# Designing a minibinder against a PRC-barrel domain-containing protein

The target is a PRC-barrel domain-containing protein from Nostocales.

Target sequence: MTLHNLDEYYSDYCDETLSCFDVKNFYVHTKDELISVVTNILVDGNNGRFRYFVIDKGFWLFRTKVLLPVGLASVDYDNKCISVPGLTKEQFNNLPEFQEDFIIDNDYEEQVRDVYRPLVTVTDLHPFYRAATYNYMLEPYFYEVSDRNLKMYEEHLMSRKNIFWRNTIIRRQKYACLRAFMETA

Starting binder sequence: SHRDSPKEFARQFIKEGEKDLKKLEKLEVEDKEYKEEVKKELKKLIEIAKKALKKLEKLGEEDSEKAFEIANFLINLARFFNDNYKNI

The predicted pose of the binder on its target:
């Protein structure tokens, strides 16, 4: 399983017509505190689904990156922010950090999930993961995108890349993006 | 609340920049000329951020889009700085 940066995986399918959905530079808040900004989204190389926000930790010389599962975030396009209700600054500081050359593997993702699990109402039954594969649908509270605009962004990109989504998603996205584009023009 | 995010970002941006400058002062680096170049650039960017914060503090609620533009400028400037000097 390989995670890819959105702008690399979908590079031929992103343009100005999708700029209204882009979350790059959105502010990231814990309960009452701004902690960073969004740098990118990681997508599942098998199907193009969004999996994580990539978030800067630090702004300057000693900047690293951490992951936020997309299903945990509350997204506000009007204020250009995402928030994780209940996440403390201490928990954020305990996230495993990575640099640009790091290859994110299943063990790393599990370390990330362990930090966030106290925020979801599940029993203590899944400390394990299958050594060969992980199925993101087993933990939909981490990965099911609930925000309408973010979900449309995902579906629009998948549709442009995958012919099977063409008839339904393209029509909806065309109306949404053209309205937003025309309102800004 | 999240309405003041551009100002809050600028304040944290400055605070972290000043903290990183102190950390840089204590860092042992073989290329002392490079260290001084990085320190000079960081000081310059902190001053730009302070000027940006003063501009943000003068904006009213109806100037929200301009506030996001100013904050986005700072975000992109920090990324450009980091890309140029991340090897320190």
């Amino acid at each position: 399983m390989t995670l890819h940066n959105l702008d690399e995986y979908y590079s031929d399918y992103c343009d100005e017509t999708l700029s209204c959905f882009d979350v790059k530079n959105f502010y990231v808040h814990t309960k009452d505190e701004l902690i960073s900004v969004v740098t990118n989204i990681l997508v599942d190389g098998n199907n193009g689904r969004f999996r994580y926000f990539v978030i800067d930790k630090g702004f300057w010389l000693f900047r690293t990156k951490v992951l936020l599962p997309v299903g945990l975030a509350s997204v506000d396009y009007d204020n250009k922010c995402i928030s994780v209700p209940g996440l403390t600054k201490e928990q954020f500081n305990n996230l495993p950090e990575f640099q640009e050359d790091f290859i994110i593997d299943n063990d790393y993702e599990e370390q990330v999930r362990d930090v966030y699990r106290p925020l979801v109402t599940v029993t203590d039954l899944h400390p394990f993961y299958r050594a060969a594969t992980y199925n993101y649908m087993l933990e939909p509270y981490f990965y099911e995108v609930s925000d309408r605009n973010l979900k449309m962004y995902e579906e629009h990109l998948m549709s442009r890349k995958n012919i099977f989504w063409r008839n339904t998603i393209i029509r909806r996205q065309k109306y949404a993006c053209l309205r937003a584009f025309m309102e800004t023009a | 609340s999240h309405r003041d995010s551009p100002k809050e970002f600028a304040r944290q941006f400055i605070k972290e920049g000043e903290k990183d400058l102190k950390k840089l002062e204590k860092l042992e680096v073989e290329d002392k000329e490079y260290k001084e170049e990085v320190k000079k650039e960081l000081k310059k960017l902190i001053e730009i951020a302070k000027k940006a914060l003063k501009k943000l503090e003068k904006l009213g609620e109806e100037d929200s889009e301009k506030a996001f533009e100013i904050a986005n400028f700072l975000i992109n400037l920090a990324r450009f700085f980091n890309d140029n000097y991340k090897n320190i």

Every structure here is a computed model of the two proteins together, and every binding outcome is predicted from those models rather than measured.

## Around the target's Phe59–Arg63 loop

Round 1 makes the edit N82E in the binder's third helix, and the variant is predicted to bind worse than the start. Asn82 hydrogen-bonds to the target's Arg63 and to the backbone of its Trp60. Glu82 trades those bonds for a salt bridge with Arg63. A plausible reading is that the salt bridge does not repay the cost of drawing a carboxylate out of water beside a largely hydrophobic loop. The starting design remains the current lead.

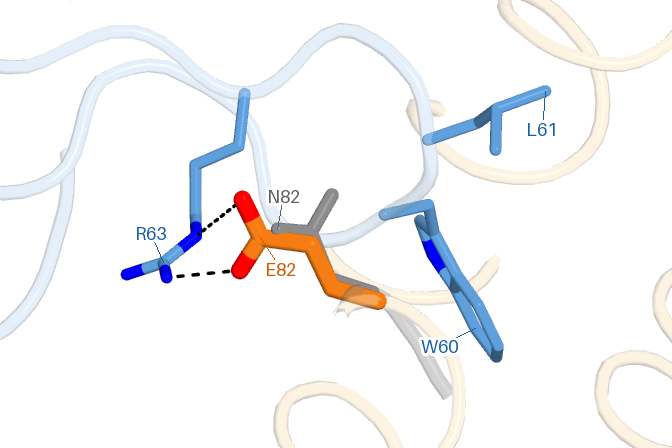
The N82E edit, with the old side chain in gray, the new one in orange, and target residues Trp60, Leu61 and Arg63 in blue. These views use one predicted model apiece and draw its polar contacts as dashes; the text counts only contacts that most of the models share.

Round 2 combines G17Y in helix 1 with N72L in helix 3, and predicted binding is far worse. Gly17 only grazes the target's Trp60, whereas Tyr17 rests against the neighboring Phe59. Leu72 makes fuller contact with the target's Asn25 than Asn72 does. However, the binder's Phe13 loses both its packing and its backbone hydrogen bond with Trp60, and its Pro6 leaves the target's Tyr27. The tyrosine may crowd the loop out of a space that glycine leaves open, though the two edits cannot be judged separately. Neither is kept.

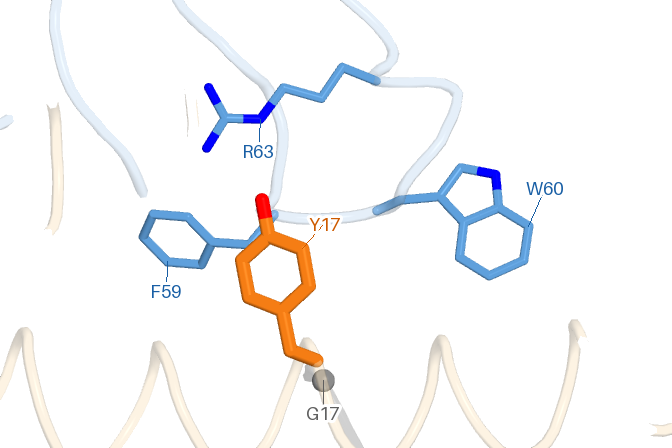
The G17Y edit beside target residues Phe59, Trp60 and Arg63.

In round 3, H2Y and G17W, both in helix 1, give a design that is predicted to bind far worse. His2 lies against the target's His29 and Cys81, while Tyr2 shifts to its Asn79. Trp17 hydrogen-bonds to the backbone of the target's Phe59, but the binder's Phe13 again loses its hold on Trp60. The same loss has now accompanied two different large rings at position 17, which suggests that bulk there disturbs the loop, although neither round isolates it. Both edits are dropped.

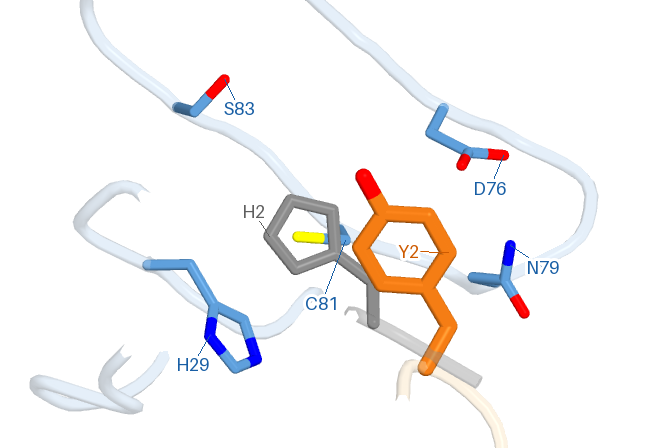
The H2Y edit with target residues including His29, Asn79 and Cys81.

## Helix 1, from the target's His29 to its Phe62

Round 4 pairs Q12I in helix 1 with S64L in helix 3, and the result is predicted to bind better. Gln12 hydrogen-bonds to the backbone of the target's Leu34; Ile12 instead sets a nonpolar side chain against that leucine. Ser64 has no stable target contact, and Leu64 just brushes the target's Asp78 and Asn79. The binder's Ala78 also comes into contact with the target's Trp60. Burying more hydrophobic surface may explain the gain, but the credit belongs to the pair, and both edits enter the current lead.

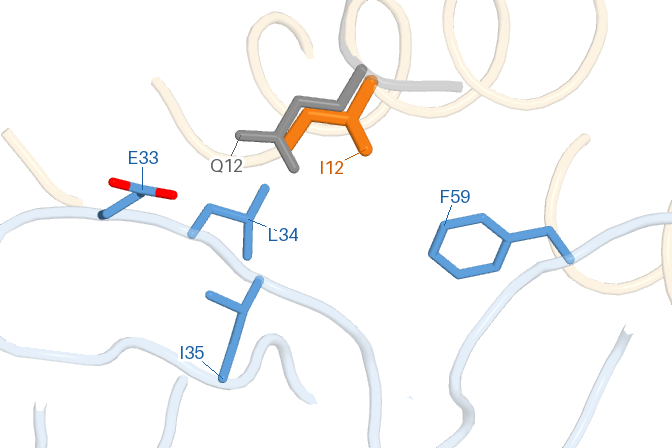
The Q12I edit near target residues Glu33, Leu34, Ile35 and Phe59.

Round 5 tries E8A in helix 1, and predicted binding is about the same. Glu8 touches the target's Leu34 and hydrogen-bonds to its backbone, while Ala8 keeps only the packing. The bond seems to add little, perhaps because water can satisfy the same groups. The current lead retains Glu8.

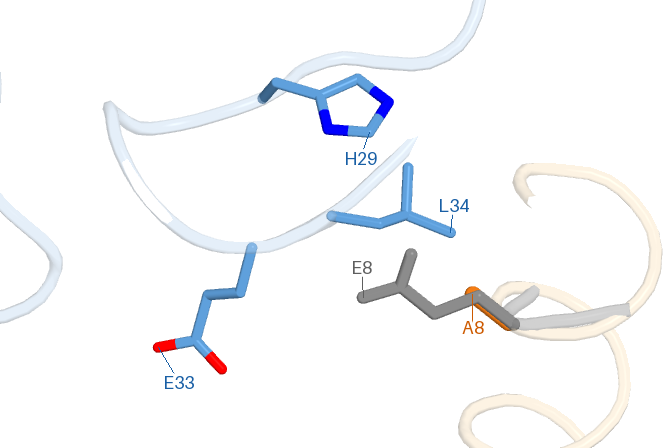
The E8A edit with the target's His29, Glu33 and Leu34.

With L24V in round 6, the design is predicted to bind about as well as the current lead. Farther along helix 1, Leu24 meets the target's Leu61, and the shorter Val24 meets its Phe62 instead. Exchanging one hydrophobic partner for another appears to be an even trade, and the edit is not carried forward.

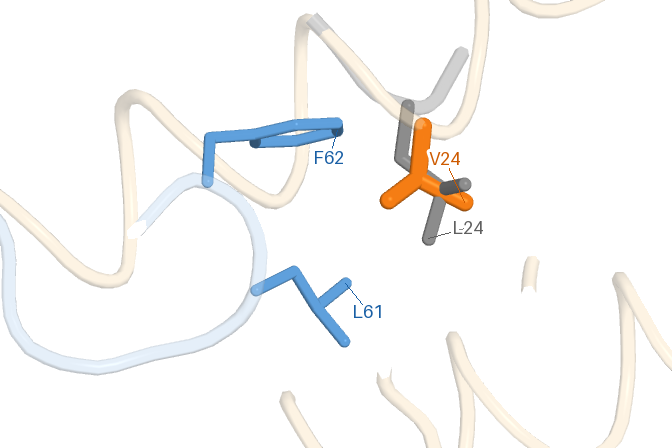
The L24V edit next to the target's Leu61 and Phe62.

Round 7 introduces H2N, with no appreciable change in predicted binding. In the current lead, His2 sits against the target's His29, Asn79 and Cys81. Asn2 gives up His29, keeps the other partners and hydrogen-bonds to the target's Asp76. The new polar contact may offset the loss of the ring's surface. His2 stays.

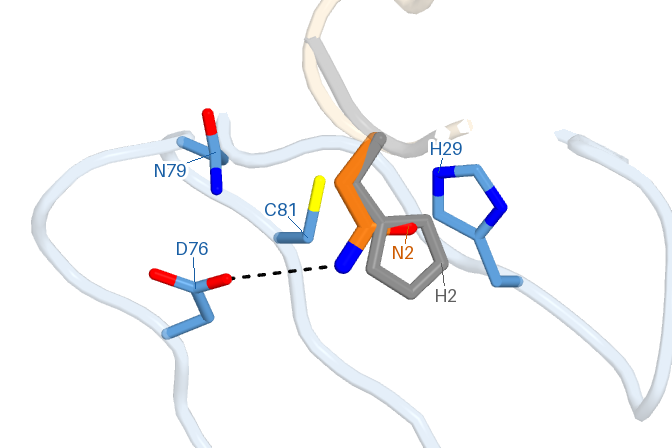
The H2N edit among target residues His29, Asp76, Asn79 and Cys81.

Round 8 makes F13L in helix 1, and this variant is predicted to bind better. Like Phe13, Leu13 nestles against the target's Phe59 and Trp60 and forms a backbone hydrogen bond with Trp60. The gains lie nearby: the binder's Ile12 now reaches Phe59, and its Glu16 hydrogen-bonds to the Phe59 backbone, although its Pro6 parts from the target's Tyr27. A smaller side chain that is still hydrophobic may let the loop settle more snugly along the helix. F13L joins Q12I and S64L in the current lead.

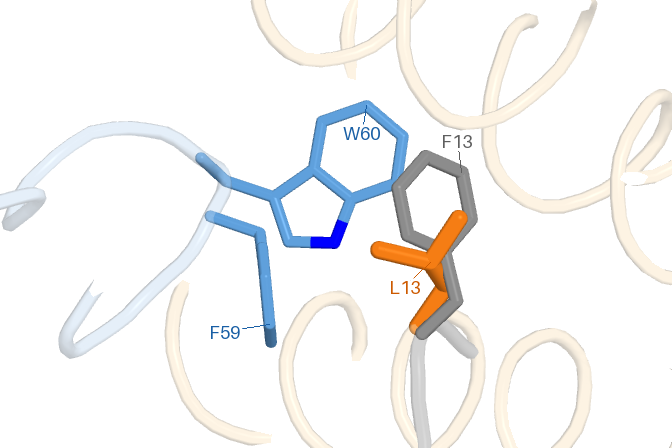
The F13L edit against target residues Phe59 and Trp60.

## The surroundings of the target's Trp60 and Asn25

Round 9 tests N82H in helix 3, and the predicted binding is essentially unchanged. His82 does what Asn82 does in the current lead, hydrogen-bonding to the backbone of the target's Trp60 and lying against its Arg63. Both side chains can donate a hydrogen bond without carrying a charge, which may make them interchangeable here. The edit is not adopted.

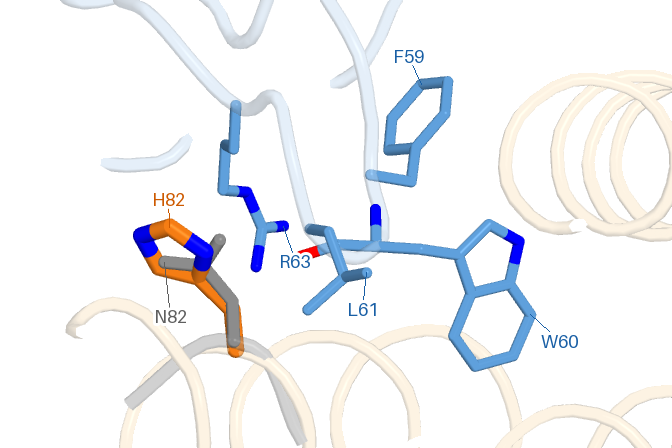
The N82H edit with the target's Phe59, Trp60, Leu61 and Arg63.

In round 10, the helix 3 edit N72S is predicted to make binding neither better nor worse. Asparagine and serine both make only glancing contact with the target's Asn25, so there is probably little to gain or lose by swapping these small polar residues. Asn72 remains.

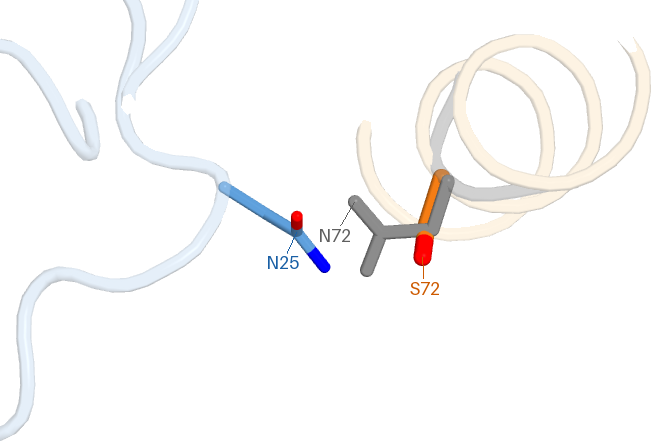
The N72S edit near the target's Asn25.

Round 11 places D20V in helix 1, and the variant is predicted to bind far worse. Asp20 hydrogen-bonds to the backbone of the target's Leu61 and touches its Phe62. The valine variant cannot be placed reliably on the target, so its contacts are unknown. Valine's side chain cannot accept a hydrogen bond, and a reasonable inference is that Asp20 helps pin the loop through its main chain. Even a loop with hydrophobic side chains has polar backbone groups that need partners. The current lead keeps Asp20.

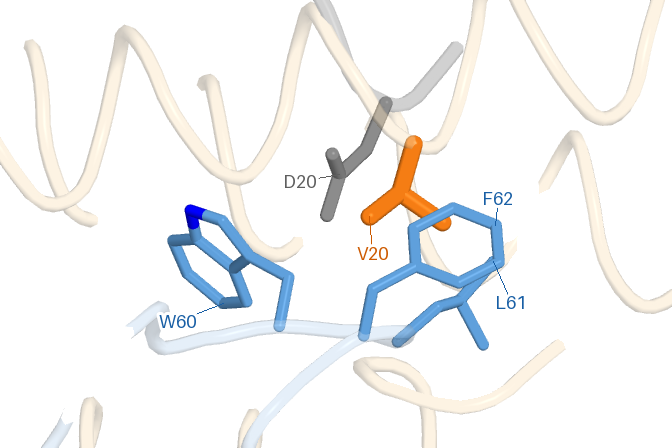
The D20V variant laid onto the earlier design's pose, with target residues Trp60, Leu61 and Phe62.

F81L, the edit in round 12, leaves predicted binding about where it was. From helix 3, either Phe81 or Leu81 presses against the target's Trp60 and Leu61, and in the variant the binder's Leu42 also reaches Leu61. Hydrophobic surface seems to suffice at position 81, with or without an aromatic ring. Phe81 is retained.

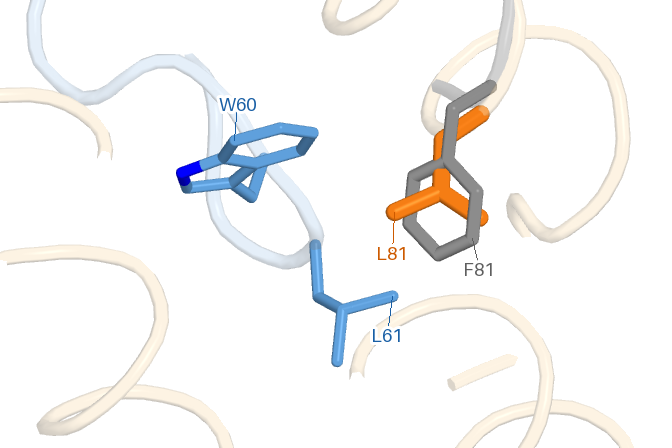
The F81L edit beside the target's Trp60 and Leu61.

Round 13 makes N82Y, and the design is predicted to bind much like the current lead. Tyr82 lacks asparagine's hydrogen bond to the target's Trp60 backbone, but spreads its ring across Trp60, Leu61 and Arg63. Among other shifts, the binder's Ile88 gains contact with Leu61, and its Arg79 loses a salt bridge with the target's Asp56. Broader packing may compensate for the missing polar contacts. Since that backbone bond can be spared here, the setback with Glu82 may owe something to its negative charge. Asn82 stays in place.

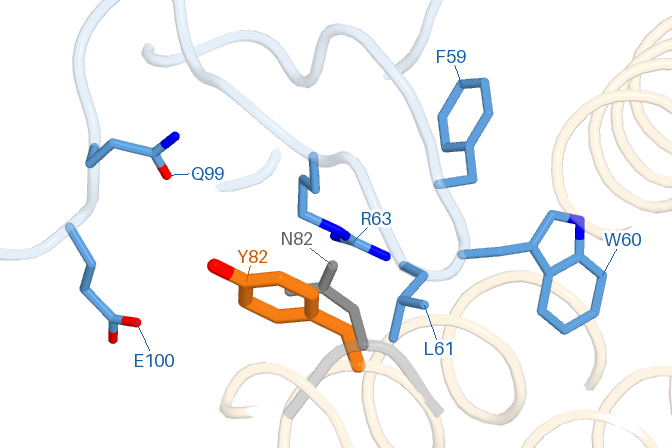
The N82Y edit with target residues including Trp60, Leu61, Arg63 and Glu100.

Round 14 brings L45E to helix 2, and binding is predicted to be far worse. Leu45 lies against the target's Trp60, as do the binder's Leu13, Leu42 and Phe81. No dependable model of the complex emerges with Glu45, so any explanation rests on the old contacts. Most likely, a charged group is too costly to bury in the nonpolar pocket that receives the tryptophan. The edit is discarded.

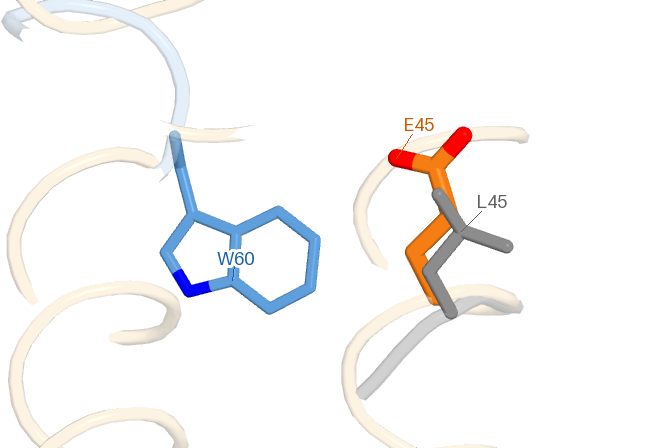
The L45E variant superimposed on the earlier design's pose, with the target's Trp60.

## Along the target's strands and its Asn79 loop

In round 15, R79S in helix 3 has little effect on predicted binding. Arg79 hydrogen-bonds to the target's Asn25, Thr39 and Val38 backbone and forms a salt bridge with its Asp56, but it also sits near the positive charge of the target's Arg63. Ser79 gives up this network and hydrogen-bonds to Arg63. Relief from repulsion may balance the lost bonds, so a richly connected residue need not be an essential one. The current lead is unchanged.

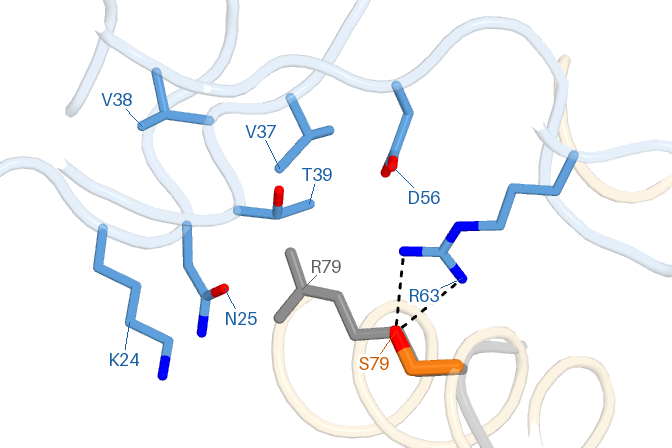
The R79S edit amid target residues including Asn25, Val38, Thr39, Asp56 and Arg63.

Round 16 reverses a charge in helix 1 with R3E, and the variant is predicted to bind about equally well. Both Arg3 and Glu3 merely skim the target's Asn79, an uncharged residue, which probably explains why the sign of the charge matters little. The edit is set aside.

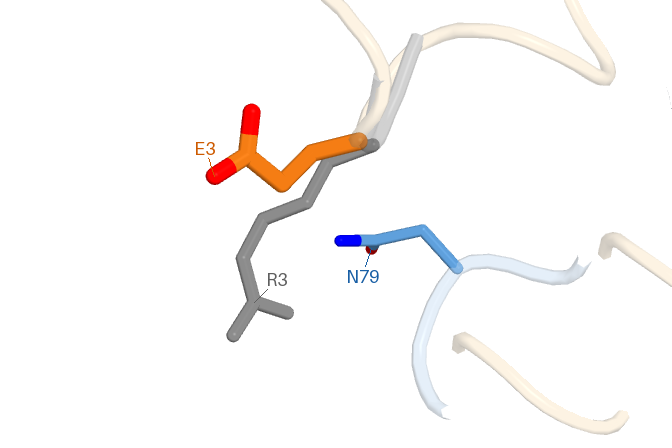
The R3E edit near the target's Asn79.

Round 17 tries H2L, and predicted binding holds roughly steady. Leu2 contacts the same target residues as His2, namely His29, Asn79 and Cys81. Elsewhere the binder's Pro6 regains the target's Tyr27, while helix 1 loses some contact with the target's Leu34 and Phe59. Position 2 appears to accept either polar or nonpolar side chains of moderate size, and His2 is kept.

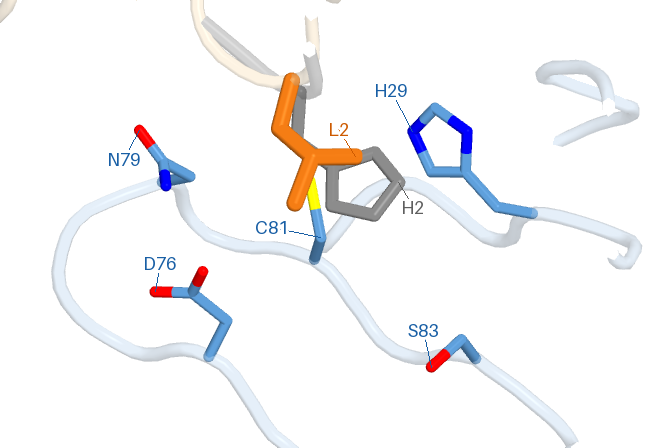
The H2L edit with target residues including His29, Asn79 and Cys81.

Round 18 makes A71G in helix 3, and the design is predicted to bind better. Ala71 and Gly71 each have only marginal contact with the target's Tyr27. The binder's Pro6 returns to that ring, while its Glu8 loses the hydrogen bond to the target's Leu34 and its Arg79 stops packing against the target's Thr39. Glycine usually destabilizes a helix, but removing the methyl group may give Tyr27 more room. The contacts alone do not explain the gain, since Pro6 also returns in variants with no predicted improvement. A71G is carried forward.

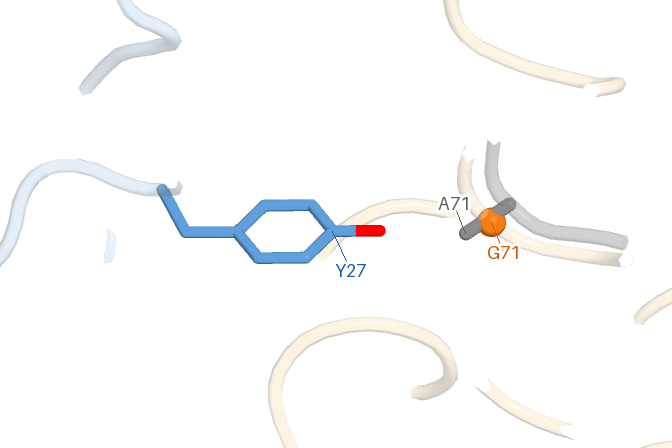
The A71G edit beside the target's Tyr27.

## The whole interface

The best design overall carries Q12I, F13L, S64L and A71G. It is predicted to bind far better than the start, and its interface is modeled with confidence.

Final binder sequence: SHRDSPKEFARILIKEGEKDLKKLEKLEVEDKEYKEEVKKELKKLIEIAKKALKKLEKLGEEDLEKAFEIGNFLINLARFFNDNYKNI

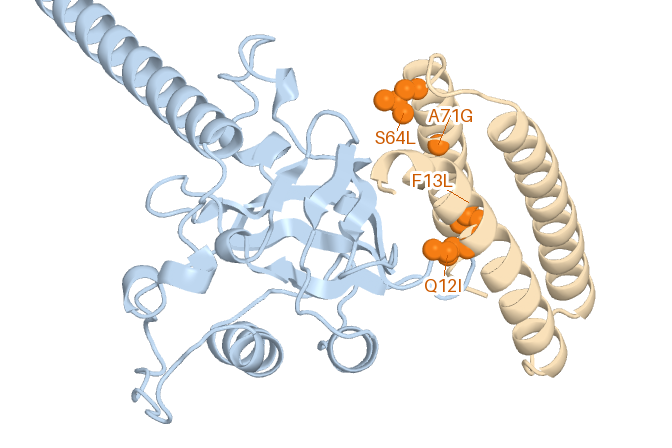
The whole final complex, with the target in pale blue, the binder in pale orange and the side chains that differ from the start as orange spheres.

The predictions favor, above all, a binder that cradles the target's loop from Phe59 to Phe62. The binder's Leu13, Leu42, Leu45, Ala78 and Phe81 surround Trp60, while its Leu24 and Val38 meet Leu61. This lining is best kept nonpolar but need not be aromatic: leucine is preferred to phenylalanine at position 13 and matches it at position 81. Beside the lining, the predictions favor a hydrogen-bond acceptor for the loop's backbone, supplied by the binder's Asp20.

A second patch covers the target's Tyr27, Leu34 and Val37, using the binder's Pro6, Phe9, Ile12, Phe68 and Ile75. Here the predictions favor glycine at position 71 and the hydrophobic pair Ile12 and Leu64, tested only together. Binder positions 2, 3, 8, 72 and 79 each tolerate at least one substitution, and position 82 accepts asparagine, histidine or tyrosine.

The changes that the predictions disfavor cluster around the target's hydrophobic loop: a negative charge at binder position 45 or 82, valine in place of Asp20, and probably a large ring in the space left open by Gly17.